# Mutations in an antibody Fv against the toxin CcdB

The target, CcdB from Sphingomonadaceae: MARFGVYRARGSSVLLLDCQSDVVDLGRRLMVPLLPEAGAEIPARMPGLHPVFTIRSERLVMATHLMASVPDREIGAKLLSLSQEADQIMRAIDYLLSGY

The starting Fv: VH: EVQLVESGGGLVQPGGSLRLSCAASGFTVSDVDMNWVRQAPGKGLEWVGEIDLKDHSGTTHYAESVKGRFTISRDDSKNSLYLQMNSLKTEDTAVYYCARTWGVADSSEYWDMDEQPWGQGTTVTVSS VL: DIVMTQTPLSLSVTPGQPASISCKSSQSSTYPWYVAAPNWVLQKPGQSPQRLIYEVSKRASGVPDRFSGSGSGTDFTLKISRVEAEDVGVYYCMQYVSFLTFGQGTKLEIK

Computed backbone of the complex, before any changes:
């Protein structure tokens, strides 16, 4: 698994964005769910905190506040990488953790 | 259309060996987790083992009851899954199914959790 | 390994009456966004298992709307609002977030 990779959660249709450094291997990774924009119930969507990405013709919201430690076993197939969006992803995480 | 066809079952004596095959169509076996599941006569479904998708290194895992005796492998060129069964015991008598449980084929998408992931099964009888 | 425990193991139902099957998981998801387990499958007599419900409550394609799944945490339920003769068979709850595991099965019969 690699940082900024997008994976399916195992046994689910939910997509996970890998936000953990590639040099840290703890058998778990910090993942952020990517949730559908249409029909999604994100109580407080804040633009800098919740960027939107288009993945396979779907608009998915990075629900940064729902970041969680996920066991490697529960992370499924890799779909693609969002490394081109690294700056936007890291800004969202920085905003969550520090407010800027 | 997703299809899984198991074959290679038969009658074998205790201590013998048998190799089961599962031919897949409609998806790529190396893009998903593939499993063997068995059902002894009159019993429930029992997981036998899995092989992880190729991007997760294709690692295999086994139920304790078969560990060390059974080996799962995959042949990408034939889009097929195999179960090598050695040192067979009478309690290994069952219908064996291969099943796709998880994964995503590339762009045409098998997010679709609606499709049936089960084959028809092949019968293994271990008897003196 | 995640243990799935079903109750009842046998169920005899008059046609047209509701039926309910319980499944308990030995572990719960800690994520509010994670909707993965359980799945429910039906094995009709002489057939391979077929999926009825996935991700707790989503009906597989072609499954009648009299089948519904619900639950959260460790407690899940499959309901059939009106049992029909074609519903006979053995119902399994299962999960594959971890290694694939099944409940013991619930045999549904028509009385």
């Amino acid at each position: 698994m690699a940082r900024f990779g997008v994976y399916r959660a195992r046994g689910s249709s939910v997509l996970l964005l890998d936000c953990q450094s590639d040099v840290v291997d703890l058998g778990r990774r910090l993942m952020v769910p990517l949730l559908p924009e249409a029909g999604a119930e994100i109580p407080a969507r804040m633009p800098g905190l919740h960027p939107v990405f288009t993945i396979r013709s779907e608009r998915l919201v990075m629900a940064t506040h729902l970041m969680a430690s996920v066991p490697d076993r529960e992370i499924g197939a890799k779909l693609l990488s969002l490394s081109q969006e690294a700056d936007q992803i890291m800004r969202a995480i920085d905003y969550l953790l520090s407010g800027y | 259309e997703v299809q899984l066809v198991e074959s290679g079952g038969g009658l074998v004596q205790p201590g013998g060996s048998l190799r089961l095959s599962c031919a897949a169509s409609g998806f790529t076996v190396s893009d998903v987790d593939m499993n063997w599941v068995r059902q002894a006569p009159g019993k429930g479904l029992e997981w036998v083992g899995e092989i992880d998708l190729k991007d997760h290194s294709g690692t295999t895992h086994y139920a304790e009851s078969v560990k060390g005796r059974f080996t799962i492998s995959r042949d990408d060129s034939k889009n097929s899954l195999y179960l090598q069964m050695n040192s067979l015991k009478t309690e290994d008598t069952a219908v064996y199914y291969c099943a796709r449980t998880w994964g995503v084929a590339d762009s045409s998408e098998y997010w679709d959790m609606d499709e049936q992931p089960w084959g028809q099964g092949t019968t293994v009888t271990v008897s003196s | 390994d995640i243990v799935m425990t079903q109750t009842p193991l046998s169920l005899s139902v008059t046609p047209g009456q509701p039926a309910s099957i319980s499944c308990k998981s030995s572990q719960s998801s800690t994520y509010p966004w994670y909707v993965a387990a359980p799945n429910w499958v039906l094995q009709k007599p002489g057939q391979s298992p077929q999926r009825l419900i996935y991700e707790v409550s989503k009906r597989a394609s072609g499954v009648p709307d009299r089948f519904s799944g619900s639950g959260s945490g460790t407690d899940f339920t499959l309901k059939i609002s009106r049992v029909e003769a074609e519903d006979v068979g053995v119902y399994y709850c299962m999960q594959y977030v971890s290694f694939l595991t099944f409940g013991q099965g619930t045999k549904l019969e028509i009385k």

Numbering is sequential along each chain. H: and L: mark the binder's heavy and light chains, and target residues have no prefix. Every structure and outcome here was computed, and none was measured.

The site centred on the target's R8–V14 segment and the stretch from L66 to L79. H:D33 and H:E50 formed salt bridges with R10, CDR-H3 lay over R8, and CDR-H2 met G76 and A77. From CDR-L1, L:W33 sat against V14, L16, P33, L66 and V70. This Fv was the first incumbent, meaning the best design so far.

## Round 1: H:Y110W and L:Y96Q

H:Y110 hydrogen-bonded through its backbone to R8, and L:Y96 did so to R10 while resting against G11. What the double mutation did to predicted binding was essentially nothing, so the incumbent stayed.

H:W110 reached L15, I55, R56 and L79, while L:Q96 lost the R10 bond. The effects may have cancelled, or both may have been small.

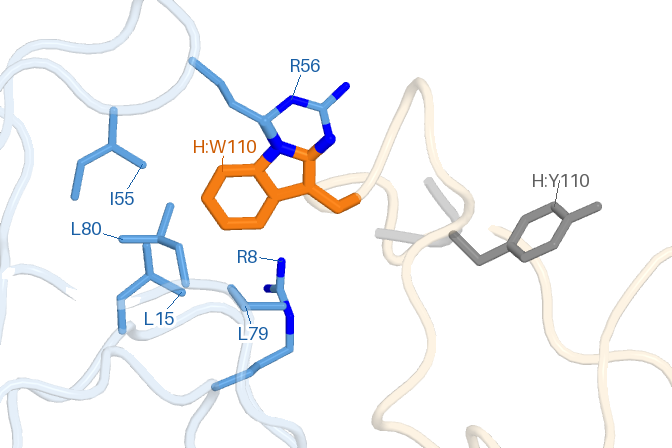
H:Y110W near R8, L15, I55, R56 and L79, with the old side chain gray, the new one orange and target residues blue. Each close-up shows one of several predicted models, with close polar atoms joined by dashes; only those that persist from model to model count as bonds in the text.

## Round 2: L:F99L

L:F99, in CDR-L3, lay against R73. The model suggested that leucine left affinity where it was, and the mutation was not kept.

L:L99 still touched R73, so that contact probably did not need a ring.

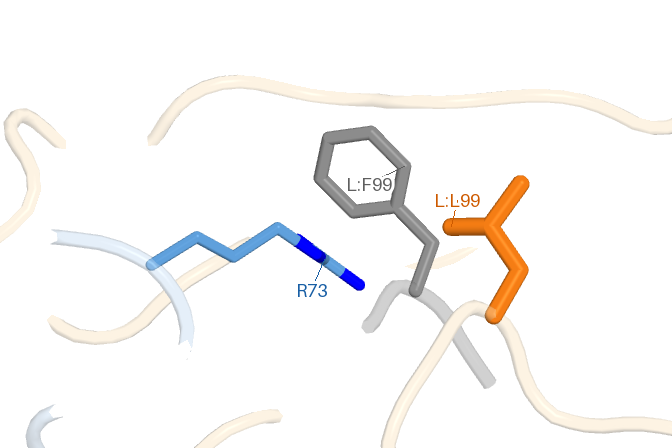
L:F99L beside R73.

## Round 3: H:D52R

H:D52, in CDR-H2, only grazed R10 and R73. Introducing arginine increased predicted affinity, and this variant became the incumbent.

H:R52 lay against R10 and hydrogen-bonded to the I75 backbone, which H:H56 now bonded too. The longer reach apparently outweighed the repulsion between arginines, perhaps because H:D33 and H:E50 already offset the charge on R10.

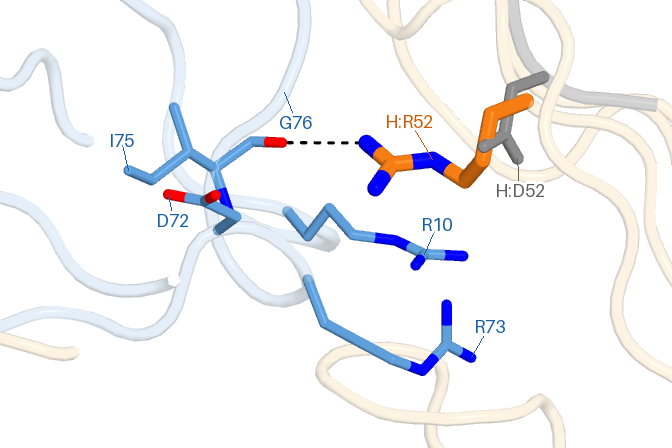
H:D52R among R10, D72, R73, I75 and G76.

## Round 4: H:L53W and H:D55W

In the same loop, H:L53 rested on A77 and H:D55 brushed K78. The short version for two tryptophans: likely far worse binding. Both were discarded.

Neither ring could be placed reliably, so contacts could not explain the loss. Too much bulk was one possibility.

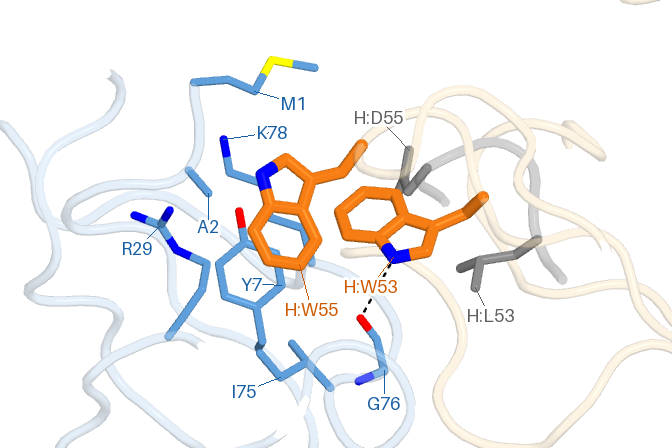
H:L53W and H:D55W with M1, Y7, I75, G76 and K78.

## Round 5: H:L53D

This time the leucine against A77 became aspartate. Under H:L53D, modelled binding was better, and the mutation was carried forward.

H:D53 hardly met the target, but nearby H:D55 gained hydrogen bonds to Y7 and the M1 backbone, while H:H56 lost some contact with I75 and G76. The benefit was probably indirect, through a resettling of the loop.

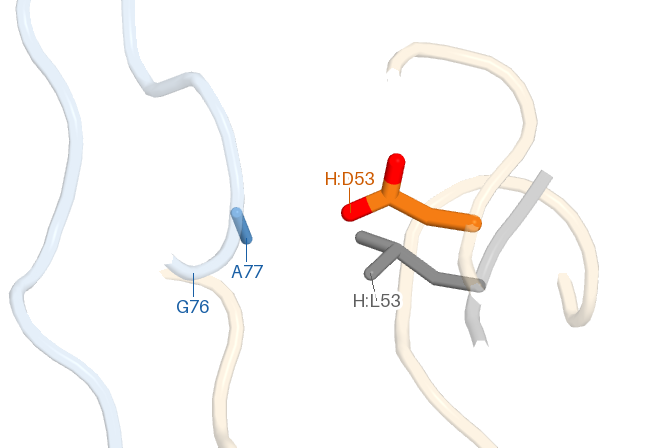
H:L53D beside G76 and A77.

## Round 6: H:A105S and L:V97K

H:A105 skimmed R56 and L79, and L:V97 sat against E74. Against the incumbent, the pair likely tied on binding and was not kept.

H:S105 stayed peripheral. L:K97 touched E74 without forming a salt bridge, which may be why the added charge brought no evident gain.

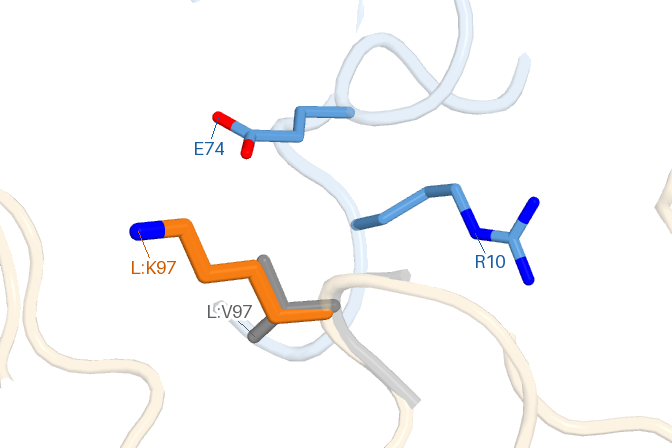
L:V97K with R10 and E74.

## Round 7: H:M113D and L:V97R

H:M113 leaned on R8, and L:V97 on E74. What these mutations did to predicted binding was improve it, and both entered the incumbent.

L:R97 formed a salt bridge with E74, while H:D113 had no stable partner. CDR-L1 gained bonds to the G11 backbone, and L:E55 let go of S13. The salt bridge was a plausible cause, though neither mutation was tested alone.

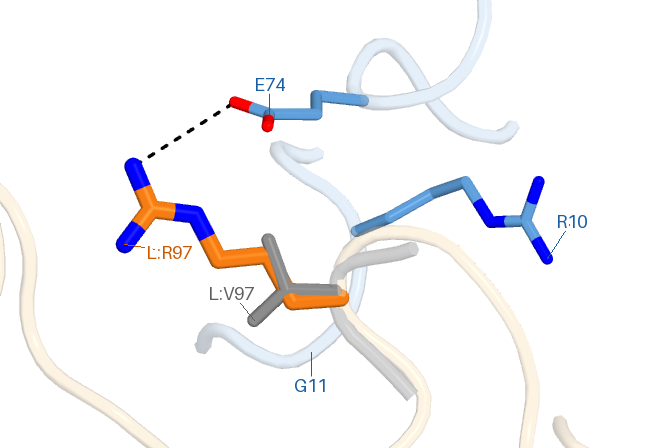
L:V97R with R10, G11 and E74.

## Round 8: H:S107F

H:S107, in CDR-H3, had no lasting contact with the target. With phenylalanine there, the model put affinity about where it had been, and serine stayed.

The ring met L15, E58, L60 and L79, but covering this largely hydrophobic patch seemed to be worth little.

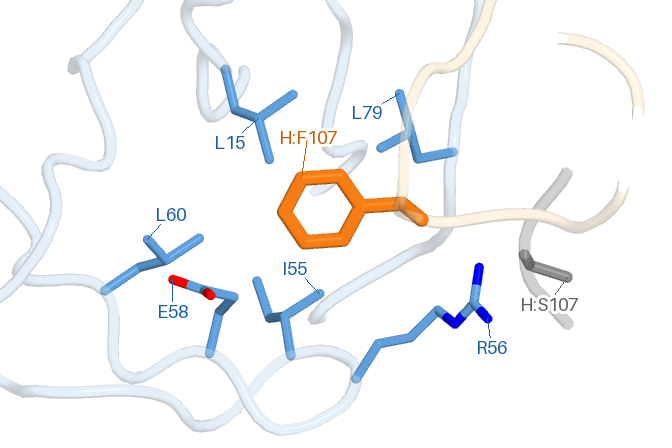
H:S107F near L15, E58, L60 and L79.

## Round 9: H:R52K, H:Y110W and L:R97W

H:R52 touched R10 and bonded the I75 backbone, H:Y110 now rested on R56, and L:R97 paired with E74. Introducing the three mutations sharply decreased predicted affinity, and the incumbent stood.

H:K52 remained near R10 but bonded the R73 backbone instead, L:W97 lost the salt bridge, and H:W110 spread over the patch around L15. Since H:Y110W had been tolerated in round 1, the lost arginines were the likelier culprits.

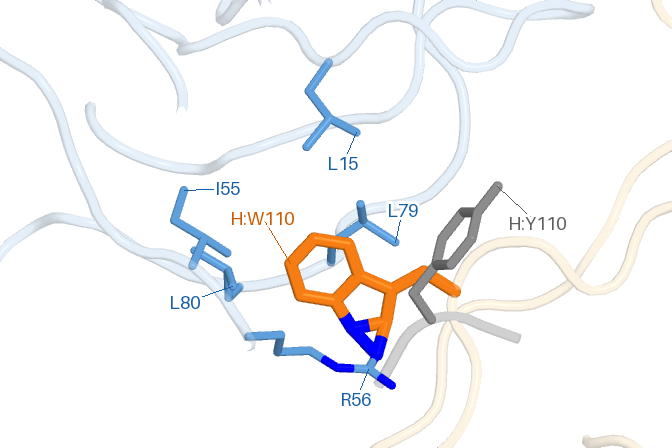
H:Y110W among L15, I55, R56, L79 and L80.

## Round 10: H:R52Q

Here only the arginine contacting R10 and I75 was changed. The short version for H:R52Q: likely worse binding, so arginine stayed.

Glutamine made only glancing contact with R10 and R73, and H:D55 lost its bond to Y7. Relieving the charge repulsion apparently did not repay the lost packing and backbone bond.

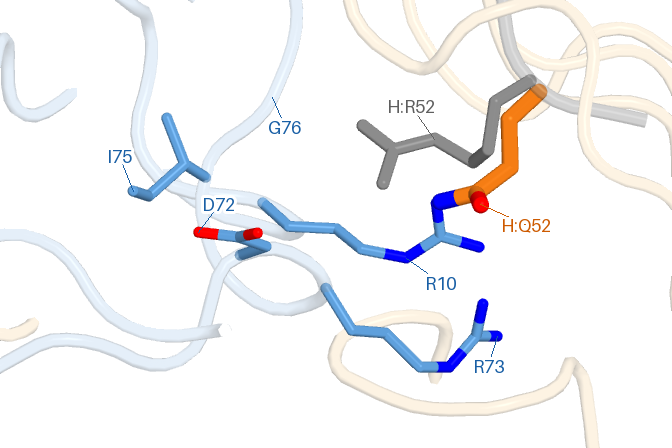
H:R52Q with R10, D72, R73 and I75.

## Round 11: H:R52I and L:R97L

Aliphatic residues replaced the arginines that held the I75 backbone and E74. Under this pair, computed binding was far worse, and neither was kept.

Both new side chains scarcely reached the target, and H:D55 lost bonds to M1 and Y7. Hydrocarbon side chains cannot make arginine's polar contacts, which probably accounted for the drop.

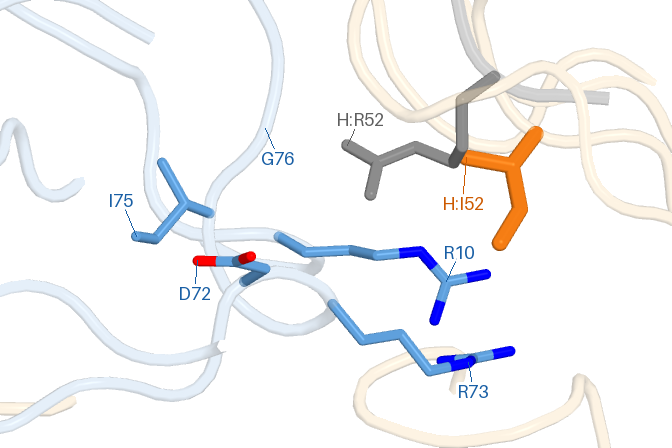
H:R52I with R10, D72, R73 and I75.

## Round 12: H:S107D

H:S107 still lacked a regular partner. Against the incumbent, aspartate likely tied on binding and was set aside.

H:D107 found no partner either, consistent with a tolerant position at the rim.

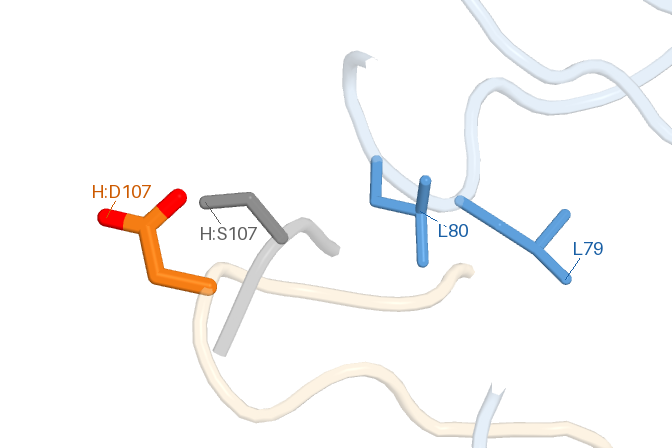
H:S107D with L79 and L80.

## Round 13: H:S107D and H:Y110F

The same mutation of the free serine was combined with removal of the hydroxyl from H:Y110, which lay on R56. The effect on predicted binding was essentially nil, and the incumbent remained.

H:D107 now formed a salt bridge with R56, and H:F110 touched L15, I55, R56, E58 and L79. Again, extra contacts along this edge seemed to count for little.

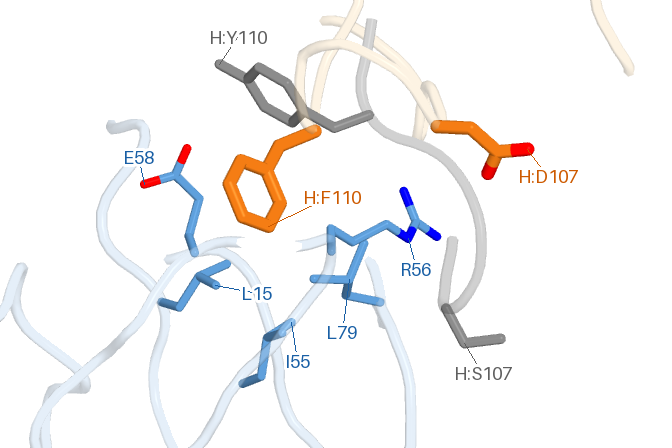
H:Y110F and H:S107D near L15, I55, R56, E58 and L79.

## Round 14: H:A105L, H:E109G and L:Y96T

Neither H:A105 nor H:E109 steadily engaged the target, whereas L:Y96 lay against R10 and G11, its backbone bonded to R10. The model suggested that the three mutations left affinity higher than before, and all were adopted.

H:L105 settled on L79, the H:G109 backbone bonded R56, and H:D113 gained a salt bridge with R8. L:T96 largely withdrew, and CDR-L1 lost bonds to G11 and S12. Glycine's flexibility may have helped seat CDR-H3, but the contributions could not be separated.

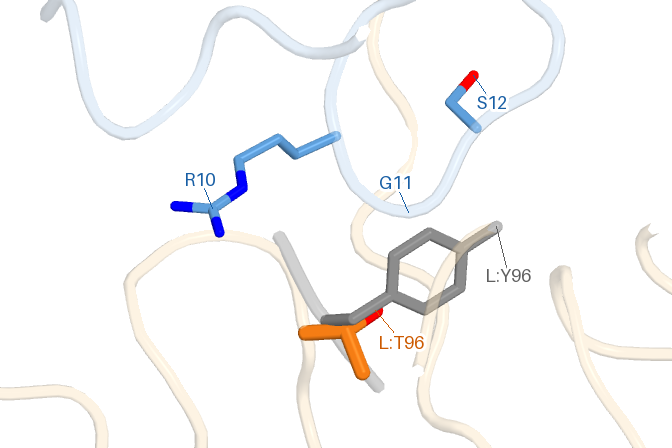
L:Y96T beside R10, G11 and S12.

## Round 15: H:Y110W, H:W111L and L:R97W

H:Y110 touched R56, H:W111 lay across R8, A77 and L79, and L:R97 rested on E74. Introducing these mutations decreased expected affinity, and they were dropped.

H:L111 lost steady contact and L:W97 only grazed the surface, although H:W110 covered more of it. Losing the ring at H:111, the arginine at L:97, or both probably explained the result.

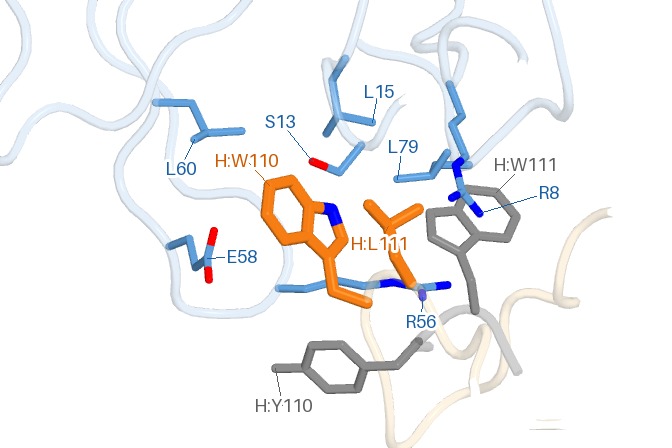
H:Y110W and H:W111L with R8, L15, R56, E58 and L79.

## Round 16: H:R52E and L:R97E

By now H:R52 lay against R10 and bonded the backbones of both D72 and I75, while L:R97 touched E74. The short version for reversing both charges: likely worse binding. The incumbent held.

H:E52 formed salt bridges with R10 and R73 but lost the backbone bonds. L:E97 disengaged, plausibly repelled by E74. The new charge pairs apparently could not cover these losses.

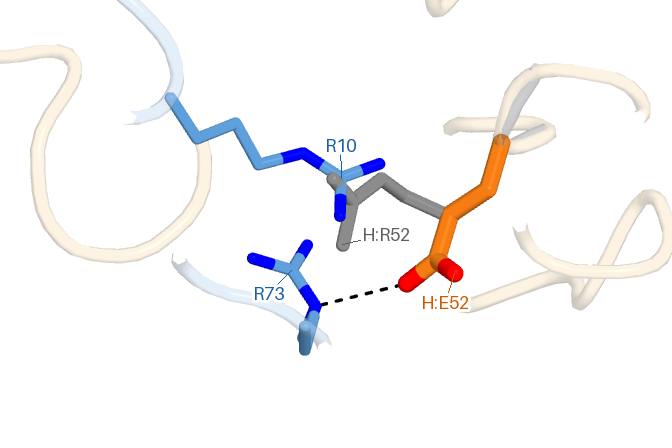
H:R52E with R10 and R73.

## Round 17: H:W102E and H:W111F

H:W102 leaned on R10, and H:W111 on R8, A77 and L79. Under the two mutations, predicted binding was better, giving a new incumbent.

H:E102 formed a salt bridge with R8 and a hydrogen bond to the G11 backbone, while H:F111 kept the tryptophan's partners. An acid plausibly suited this basic segment, although neither change was tried alone.

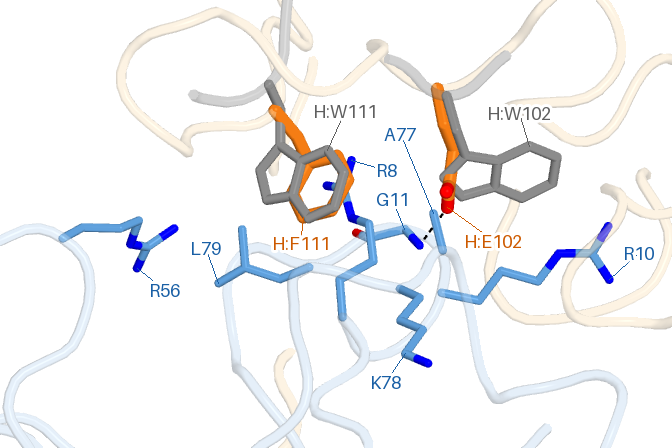
H:W111F and H:W102E with R8, R10, G11, A77 and L79.

## The final design

The round 17 variant was the best overall, with far better predicted binding than the start. It carried H:D52R, H:L53D, H:W102E, H:A105L, H:E109G, H:W111F, H:M113D, L:Y96T and L:V97R, and its interface was modelled with confidence.

Its sequence: VH: EVQLVESGGGLVQPGGSLRLSCAASGFTVSDVDMNWVRQAPGKGLEWVGEIRDKDHSGTTHYAESVKGRFTISRDDSKNSLYLQMNSLKTEDTAVYYCARTEGVLDSSGYFDDDEQPWGQGTTVTVSS VL: DIVMTQTPLSLSVTPGQPASISCKSSQSSTYPWYVAAPNWVLQKPGQSPQRLIYEVSKRASGVPDRFSGSGSGTDFTLKISRVEAEDVGVYYCMQTRSFLTFGQGTKLEIK

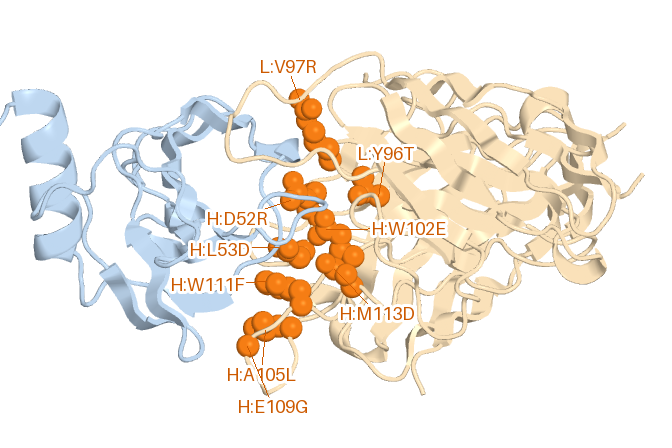
The final complex, with the target pale blue, the binder pale orange and side chains that differ from the start as orange spheres.

## What CcdB wants from a binder

The predictions favored acids around two target arginines: H:D33 and H:E50 at R10, and H:E102 and H:D113 at R8. They also favored arginine at H:52, reaching the D72 and I75 backbones, and aspartate over leucine at H:53, both supported by single mutations. Combined mutations pointed less directly to arginine at L:97 facing E74, an aromatic ring at H:111, leucine at H:105 against L79 and glycine at H:109. The aromatics L:Y31, L:W33 and L:Y34 supplied much of the light chain's packing but were never varied.

The predictions disfavored paired tryptophans at H:53 and H:55, and every variant that gave up H:R52 or L:R97. Changing the side chains at H:107 or H:110 to cover more of the patch around L15 brought no evident gain in predicted affinity.